Researcher: The target is a universal stress protein from Latilactobacillus, or possibly one domain of it: MADNYQRILVGLDGSTIAQQAFEEAVAVAKRNRAALFIASIVPDNEYASVAVGASMQMIDAETAEAEKRVHEATRYAEEHGVTKVVPIVRVADPRRALAETLPVDYHIDLIMLGITGKGVIQRLLVGSVAQYVSRHATTNVMLVKQRTLQEPVATEEK

The starting design is a 64-residue minibinder: PEAYLIVAVPDGDRYRPIDEVPVDSDDEDEFERTLRRLLDEHGDIVAVSPTRTDDFRQLLRQRA

In silico complex, binder last:
């Protein structure tokens, strides 16, 4: 019990649901005194139908956004009491990266994701990344959907 | 192989497990239908365990 879930991987793609999963991952990592691995994967196969030069520009732009995203998330996690935070940006297939590659490379024992990704807001849909990871990962996976009820707590904005 | 979907609801600053449903992870259609159904019902979180484990249920309930 106390020794499980010490190396937690969370996926970030810029969606509100991924942000909620990330914030839950910070809370879990703090409670468990765990290392938090924050991964933003720039999909390398979404641009197969465009010219090579155009796809490189799109990947570079997405990589810059991903780097900004993990940098901000790292600050958030450190400010909220997580003492070991590892930002990760990769150009890869997000399904395999989150289910297989990163868990092996970083010895992950818990994967946390939102149920959908960027561009999807319906709570009933399960994104292709979430479906793949939940079926193929050898670790426990926690899927977070948007909370519809929250306790009324006065919290500081920023 | 048999995997387990564990449904949880908010409970203060963490989640409380309320159900555990076995599903065949090799049956993609059954897995996806079961996952969608559980997310549609009551849970704000679904945990997937490739083996049944009480420590994952305790993780969802454990206090800081």

Where do they meet?

Modeller: Binder strand 3 pairs with a target strand, with D44, V46 and V48 making backbone hydrogen bonds to target K145, L143 and V141. Binder helix 1 lies against target V126, Q131, S134 and R135, while helix 2 covers target Y5 and M142. Every structure and binding effect we discuss is computed, not measured.

Researcher: Binder R14, in strand 2, sits near the like-charged target R31. Does R14Q favour binding or disfavour it?

Modeller: Neither, the prediction suggests. Glutamine removes the like charge but finds no lasting partner. The starting design remains the parent sequence, against which each mutant is compared.

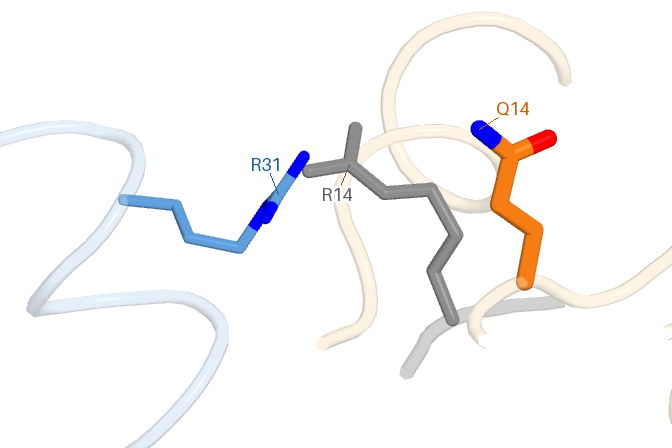
R14Q beside target R31, with the old side chain gray, the new one orange and target residues blue. These views use one predicted model apiece and draw its polar contacts as dashes; the text follows the consensus of the predictions, so the two can differ.

Researcher: Binder P10 in strand 1 and Q58 in helix 2 lack steady contacts. Does P10R/Q58R tend to improve or spoil binding?

Modeller: It tends to improve predicted binding, and this mutant becomes the parent sequence. R10 forms a salt bridge with target E24, despite nearby target R147, and R58 rests against target D3. Placing arginines near acidic residues probably helps, though this pair cannot separate their contributions.

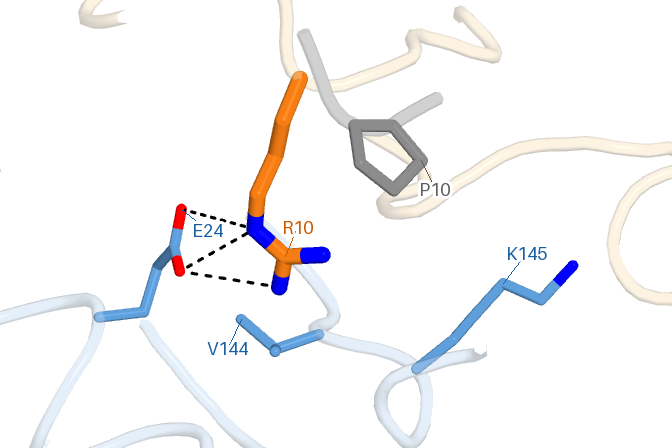
P10R with target E24, V144 and K145.

Researcher: Binder loop residue S25 hydrogen-bonds through its backbone to target R135, and I45 in strand 3 packs against target M142 and V144. What does S25N/I45K do to binding?

Modeller: It greatly weakens predicted binding. N25 adds contacts with target R135, but K45 only grazes target K145. Losing the hydrophobic packing is the likelier cause.

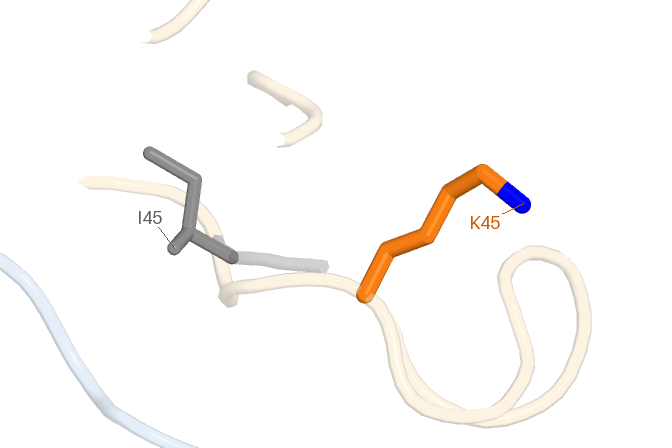
I45K, with the old binder laid onto the new pose.

Researcher: Does I45T alone, at that same hydrophobic patch, favour binding or disfavour it?

Modeller: It is predicted to disfavour it. Threonine still meets target M142 and hydrogen-bonds to the backbone of target L143, but loses target V144. The patch seems to prefer a larger, fully nonpolar side chain.

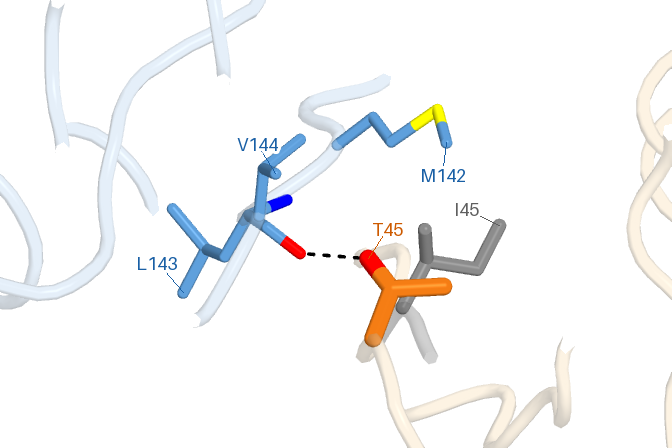
I45T with target M142, L143 and V144.

Researcher: Binder R10 pairs with target E24. Does R10K improve or spoil binding?

Modeller: It seems to do neither in the prediction. Lysine keeps the salt bridge, so either positive residue may serve. The parent sequence keeps arginine.

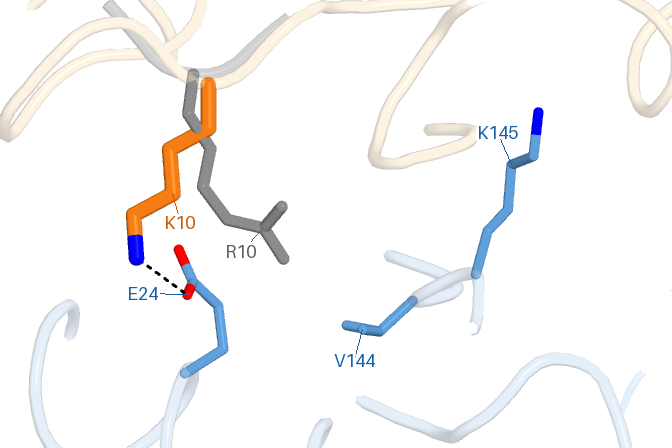
R10K with target E24, V144 and K145.

Researcher: Binder E32, in helix 1, leans on target Q131. What does E32M do?

Modeller: Nothing notable; predicted binding holds steady. Methionine also reaches target V126, but that extra contact brings no evident gain, and E32 stays.

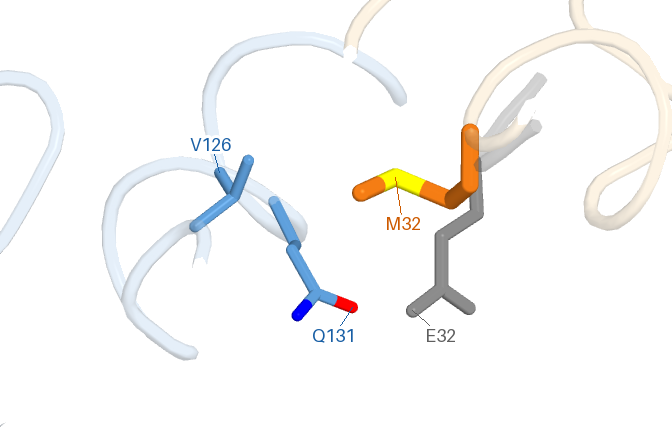
E32M with target V126 and Q131.

Researcher: Binder L39, in helix 1, touches target I115 and K145 and makes a backbone hydrogen bond to the latter. Binder loop residue Q62 has no regular partner. Does L39D/Q62T favour binding or disfavour it?

Modeller: Neither, as modelled, so it is not kept. The pose shifts, and D39 gives up target I115 while forming a salt bridge with target K145. The changes may cancel, or the leucine may contribute little.

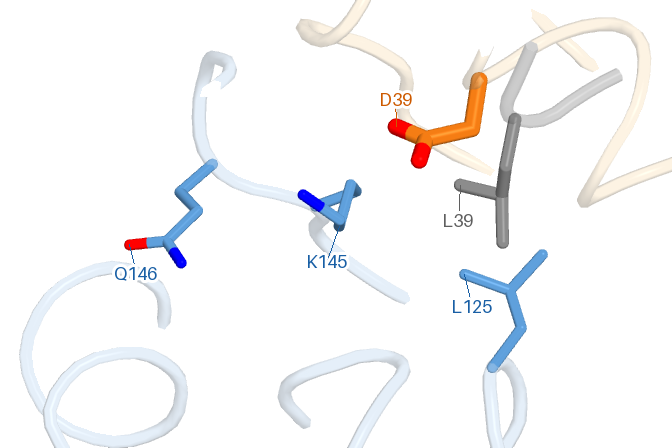
L39D with target L125, K145 and Q146, the old binder laid onto the new pose.

Researcher: Binder F31, in helix 1, lies against target S134 and R135. Does F31A improve or spoil binding?

Modeller: It is predicted to spoil it badly, and no reliable pose emerges. The ring probably anchors the helix across a surface that a methyl group cannot cover.

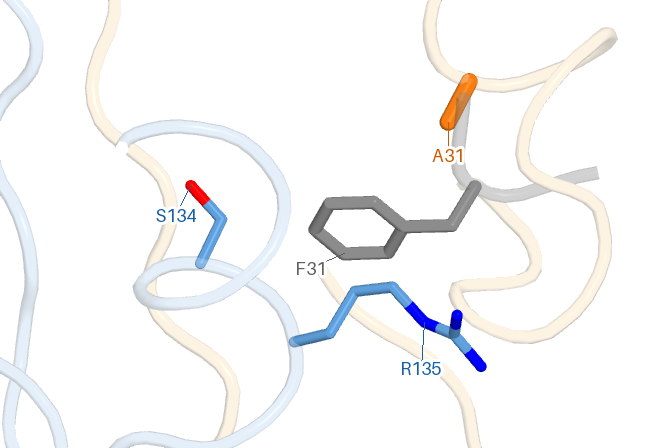
F31A with target S134 and R135.

Researcher: Binder R58 touches target D3. What does R58K do?

Modeller: Computed binding hardly changes. Lysine keeps the charge, stays against target D3 and adds target Y5, so it looks interchangeable with arginine. R58 stays.

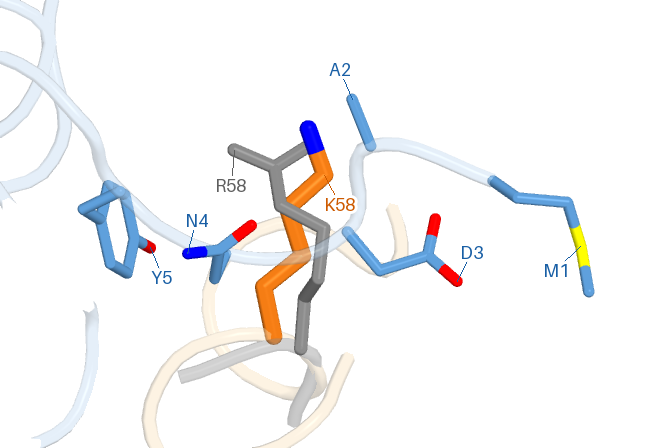
R58K with target M1, A2, D3, N4 and Y5.

Researcher: Binder G43, in the loop before strand 3, makes a backbone hydrogen bond to target K145. Does G43R favour binding or disfavour it?

Modeller: It strongly disfavours predicted binding. Arginine only brushes the target, and binder E41 and D44 lose their backbone bonds to target K145, although binder H42 gains one. Glycine may allow a loop shape that leads neatly into the strand pairing.

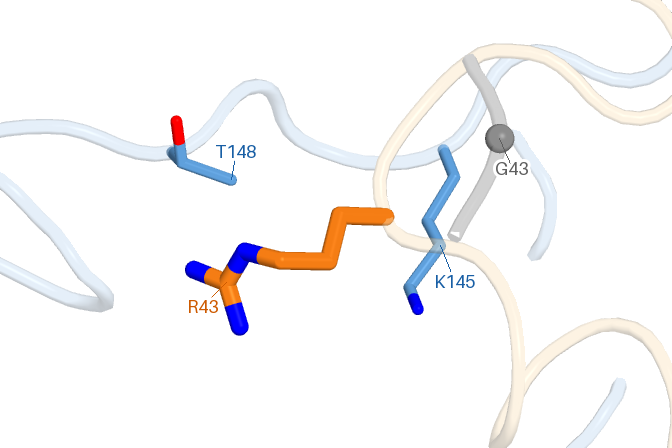
G43R with target K145 and T148, the old binder laid onto the new pose.

Researcher: Binder R36, in helix 1, skims target L124 and L125, while R58 meets target D3. Does R36Q/R58Q improve or spoil binding?

Modeller: Apparently neither, by prediction, and the parent sequence stands. Q36 hydrogen-bonds to the backbone of target L124 and V126, while Q58 loses contact. This hints that R10 supplies the earlier gain, although Q36 could be compensating for the missing R58.

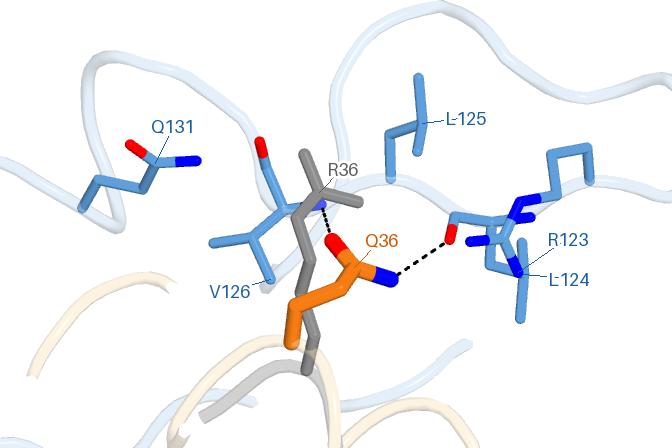
R36Q with target R123, L124, L125, V126 and Q131.

Researcher: Binder Y15, in strand 2, hydrogen-bonds to target E24 and packs against target E24, V28 and M142. G43 bonds to target K145. What does Y15R/G43W do?

Modeller: It weakens modelled binding. W43 keeps the backbone bond. R15 forms a salt bridge with target E24, but binder R10 loses its own, and R15 lacks the ring's packing and sits near positive target R147. The arginines may compete, though the loss of glycine could also matter.

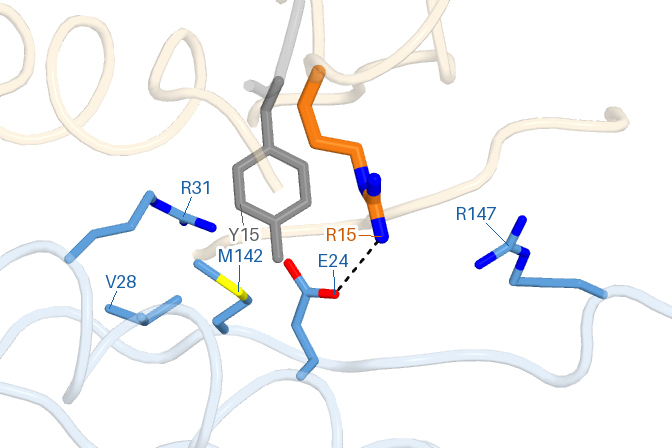
Y15R with target E24, V28, R31, M142 and R147.

Researcher: Binder V46 pairs backbone to backbone with target L143. Does V46D favour binding or disfavour it?

Modeller: It heavily disfavours it in the prediction, leaving no trustworthy pose. Aspartate suits strands poorly and would put a charge beside a hydrophobic residue, either of which could undo the pairing.

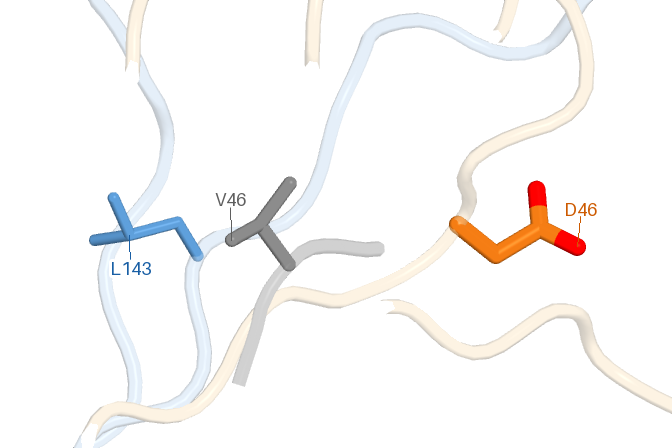
V46D with target L143, the mutant laid onto the earlier design's pose.

Researcher: In that strand, binder I45 covers target M142 and V144, and V48 pairs with target V141. Does I45G/V48L improve or spoil binding?

Modeller: It is expected to spoil it severely. Both positions retain only glancing contact. Removing the isoleucine side chain fits the other losses at position 45, but L48 may share the blame.

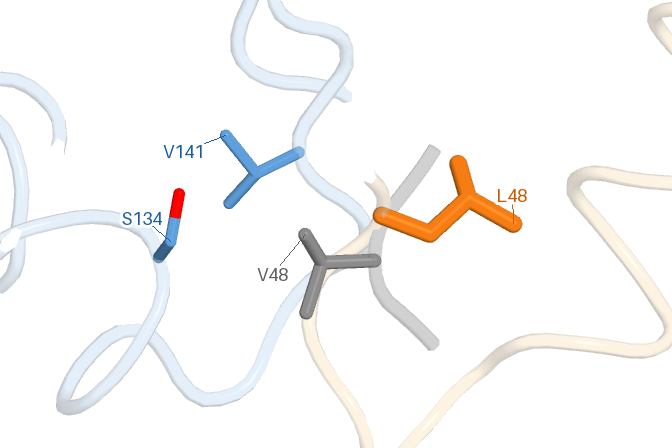
V48L with target S134 and V141.

Researcher: Binder S49, also in strand 3, only just reaches target N140, and Q62 has no steady contact. What does S49E/Q62E do?

Modeller: Predicted binding holds steady, and neither substitution is kept. The glutamates find no new partners, which may be why their charges are tolerated.

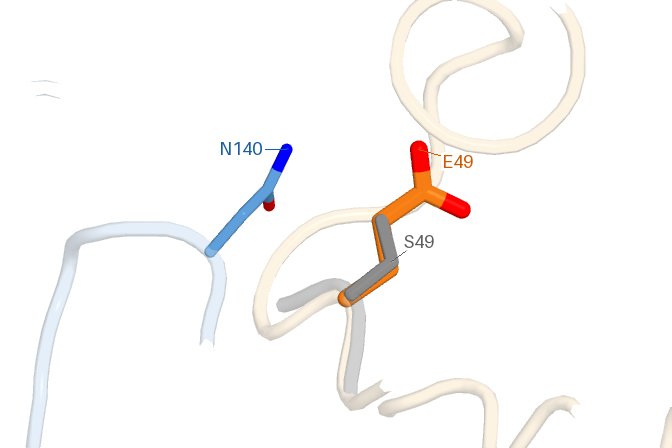
S49E with target N140.

Researcher: Binder loop residue D13 makes a backbone bond to target R31. F56, in helix 2, makes one to target Y5 and rests on target M142. Does D13F/F56S favour binding or disfavour it?

Modeller: Neither, the prediction suggests, so the parent sequence is unchanged. F13 makes only faint contact and S56 nothing lasting. The contacts do not explain why losing that ring costs so little.

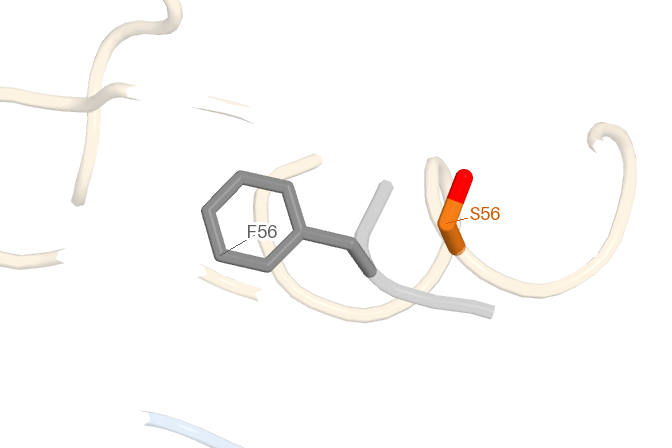
F56S, with the old binder laid onto the new pose.

Researcher: Back at binder F31, against target S134 and R135, does F31S improve or spoil binding?

Modeller: It spoils predicted binding drastically, with no dependable pose. Small polar serine fares like small nonpolar alanine, which points to the missing ring as the cause.

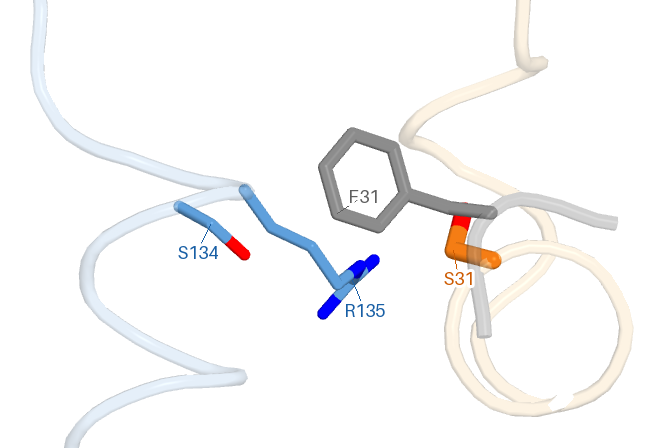
F31S with target S134 and R135.

Researcher: What does Q62H do, at that unengaged loop position of the binder?

Modeller: Nothing notable to computed binding. Histidine finds no stable partner either, so this side chain probably matters little. Q62 stays.

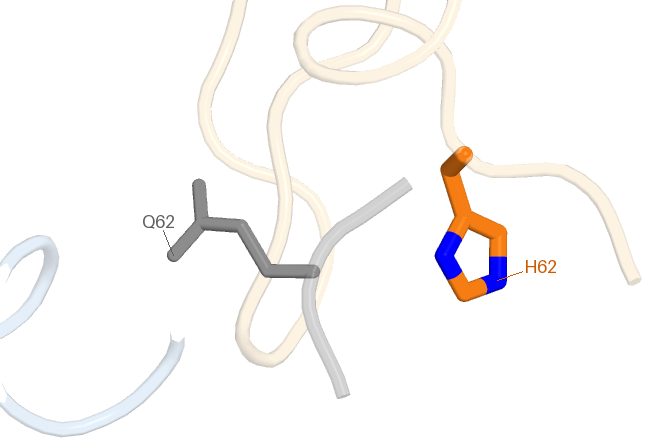
Q62H, with the old binder laid onto the new pose.

Researcher: Binder L39 still packs against target I115 and K145. Does L39A favour binding or disfavour it?

Modeller: It is predicted to favour it, and this mutant becomes the parent sequence. Alanine gives up that packing but keeps the backbone bond to target K145, which the aspartate mutant lacks. Binder L35 now reaches target Q131, and binder D40 meets target L125, so a small neutral residue may let helix 1 settle better.

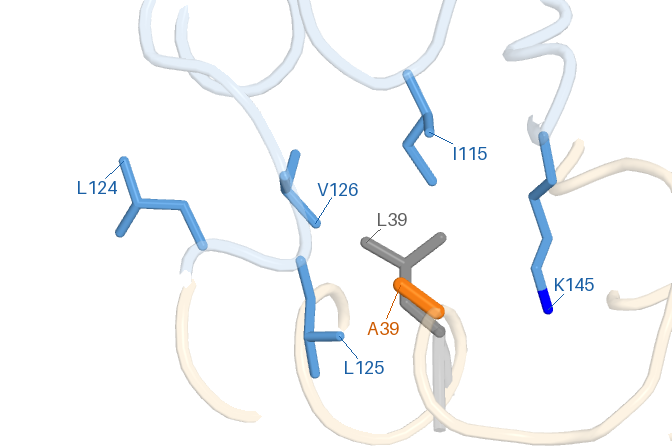
L39A with target I115, L124, L125, V126 and K145.

Researcher: Which design is best overall?

Modeller: P10R/L39A/Q58R, which has a confidently modelled interface and is predicted to bind far better than the start: PEAYLIVAVRDGDRYRPIDEVPVDSDDEDEFERTLRRLADEHGDIVAVSPTRTDDFRRLLRQRA

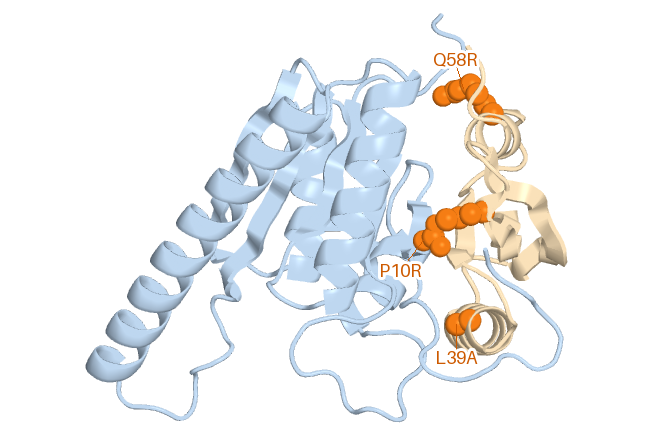
The final complex, with the target pale blue, the binder pale orange and the side chains changed by P10R/L39A/Q58R as orange spheres.

Researcher: What does this target want from a binder?

Modeller: The predictions favour a strand paired along target V141 to K145, with hydrophobic, strand-forming residues such as binder I45 and V46, entered through glycine at 43. They favour a large ring at binder position 31 against target S134 and R135, and small, neutral alanine at 39. Near target E24, arginine or lysine at binder position 10 alongside Y15 looks useful, though that evidence rests partly on paired substitutions.

Binder positions 14, 32, 49, 58 and 62 tolerate the substitutions tried. The predictions argue against shrinking binder F31, making position 45 polar or tiny, and placing aspartate at 46 or arginine at 43.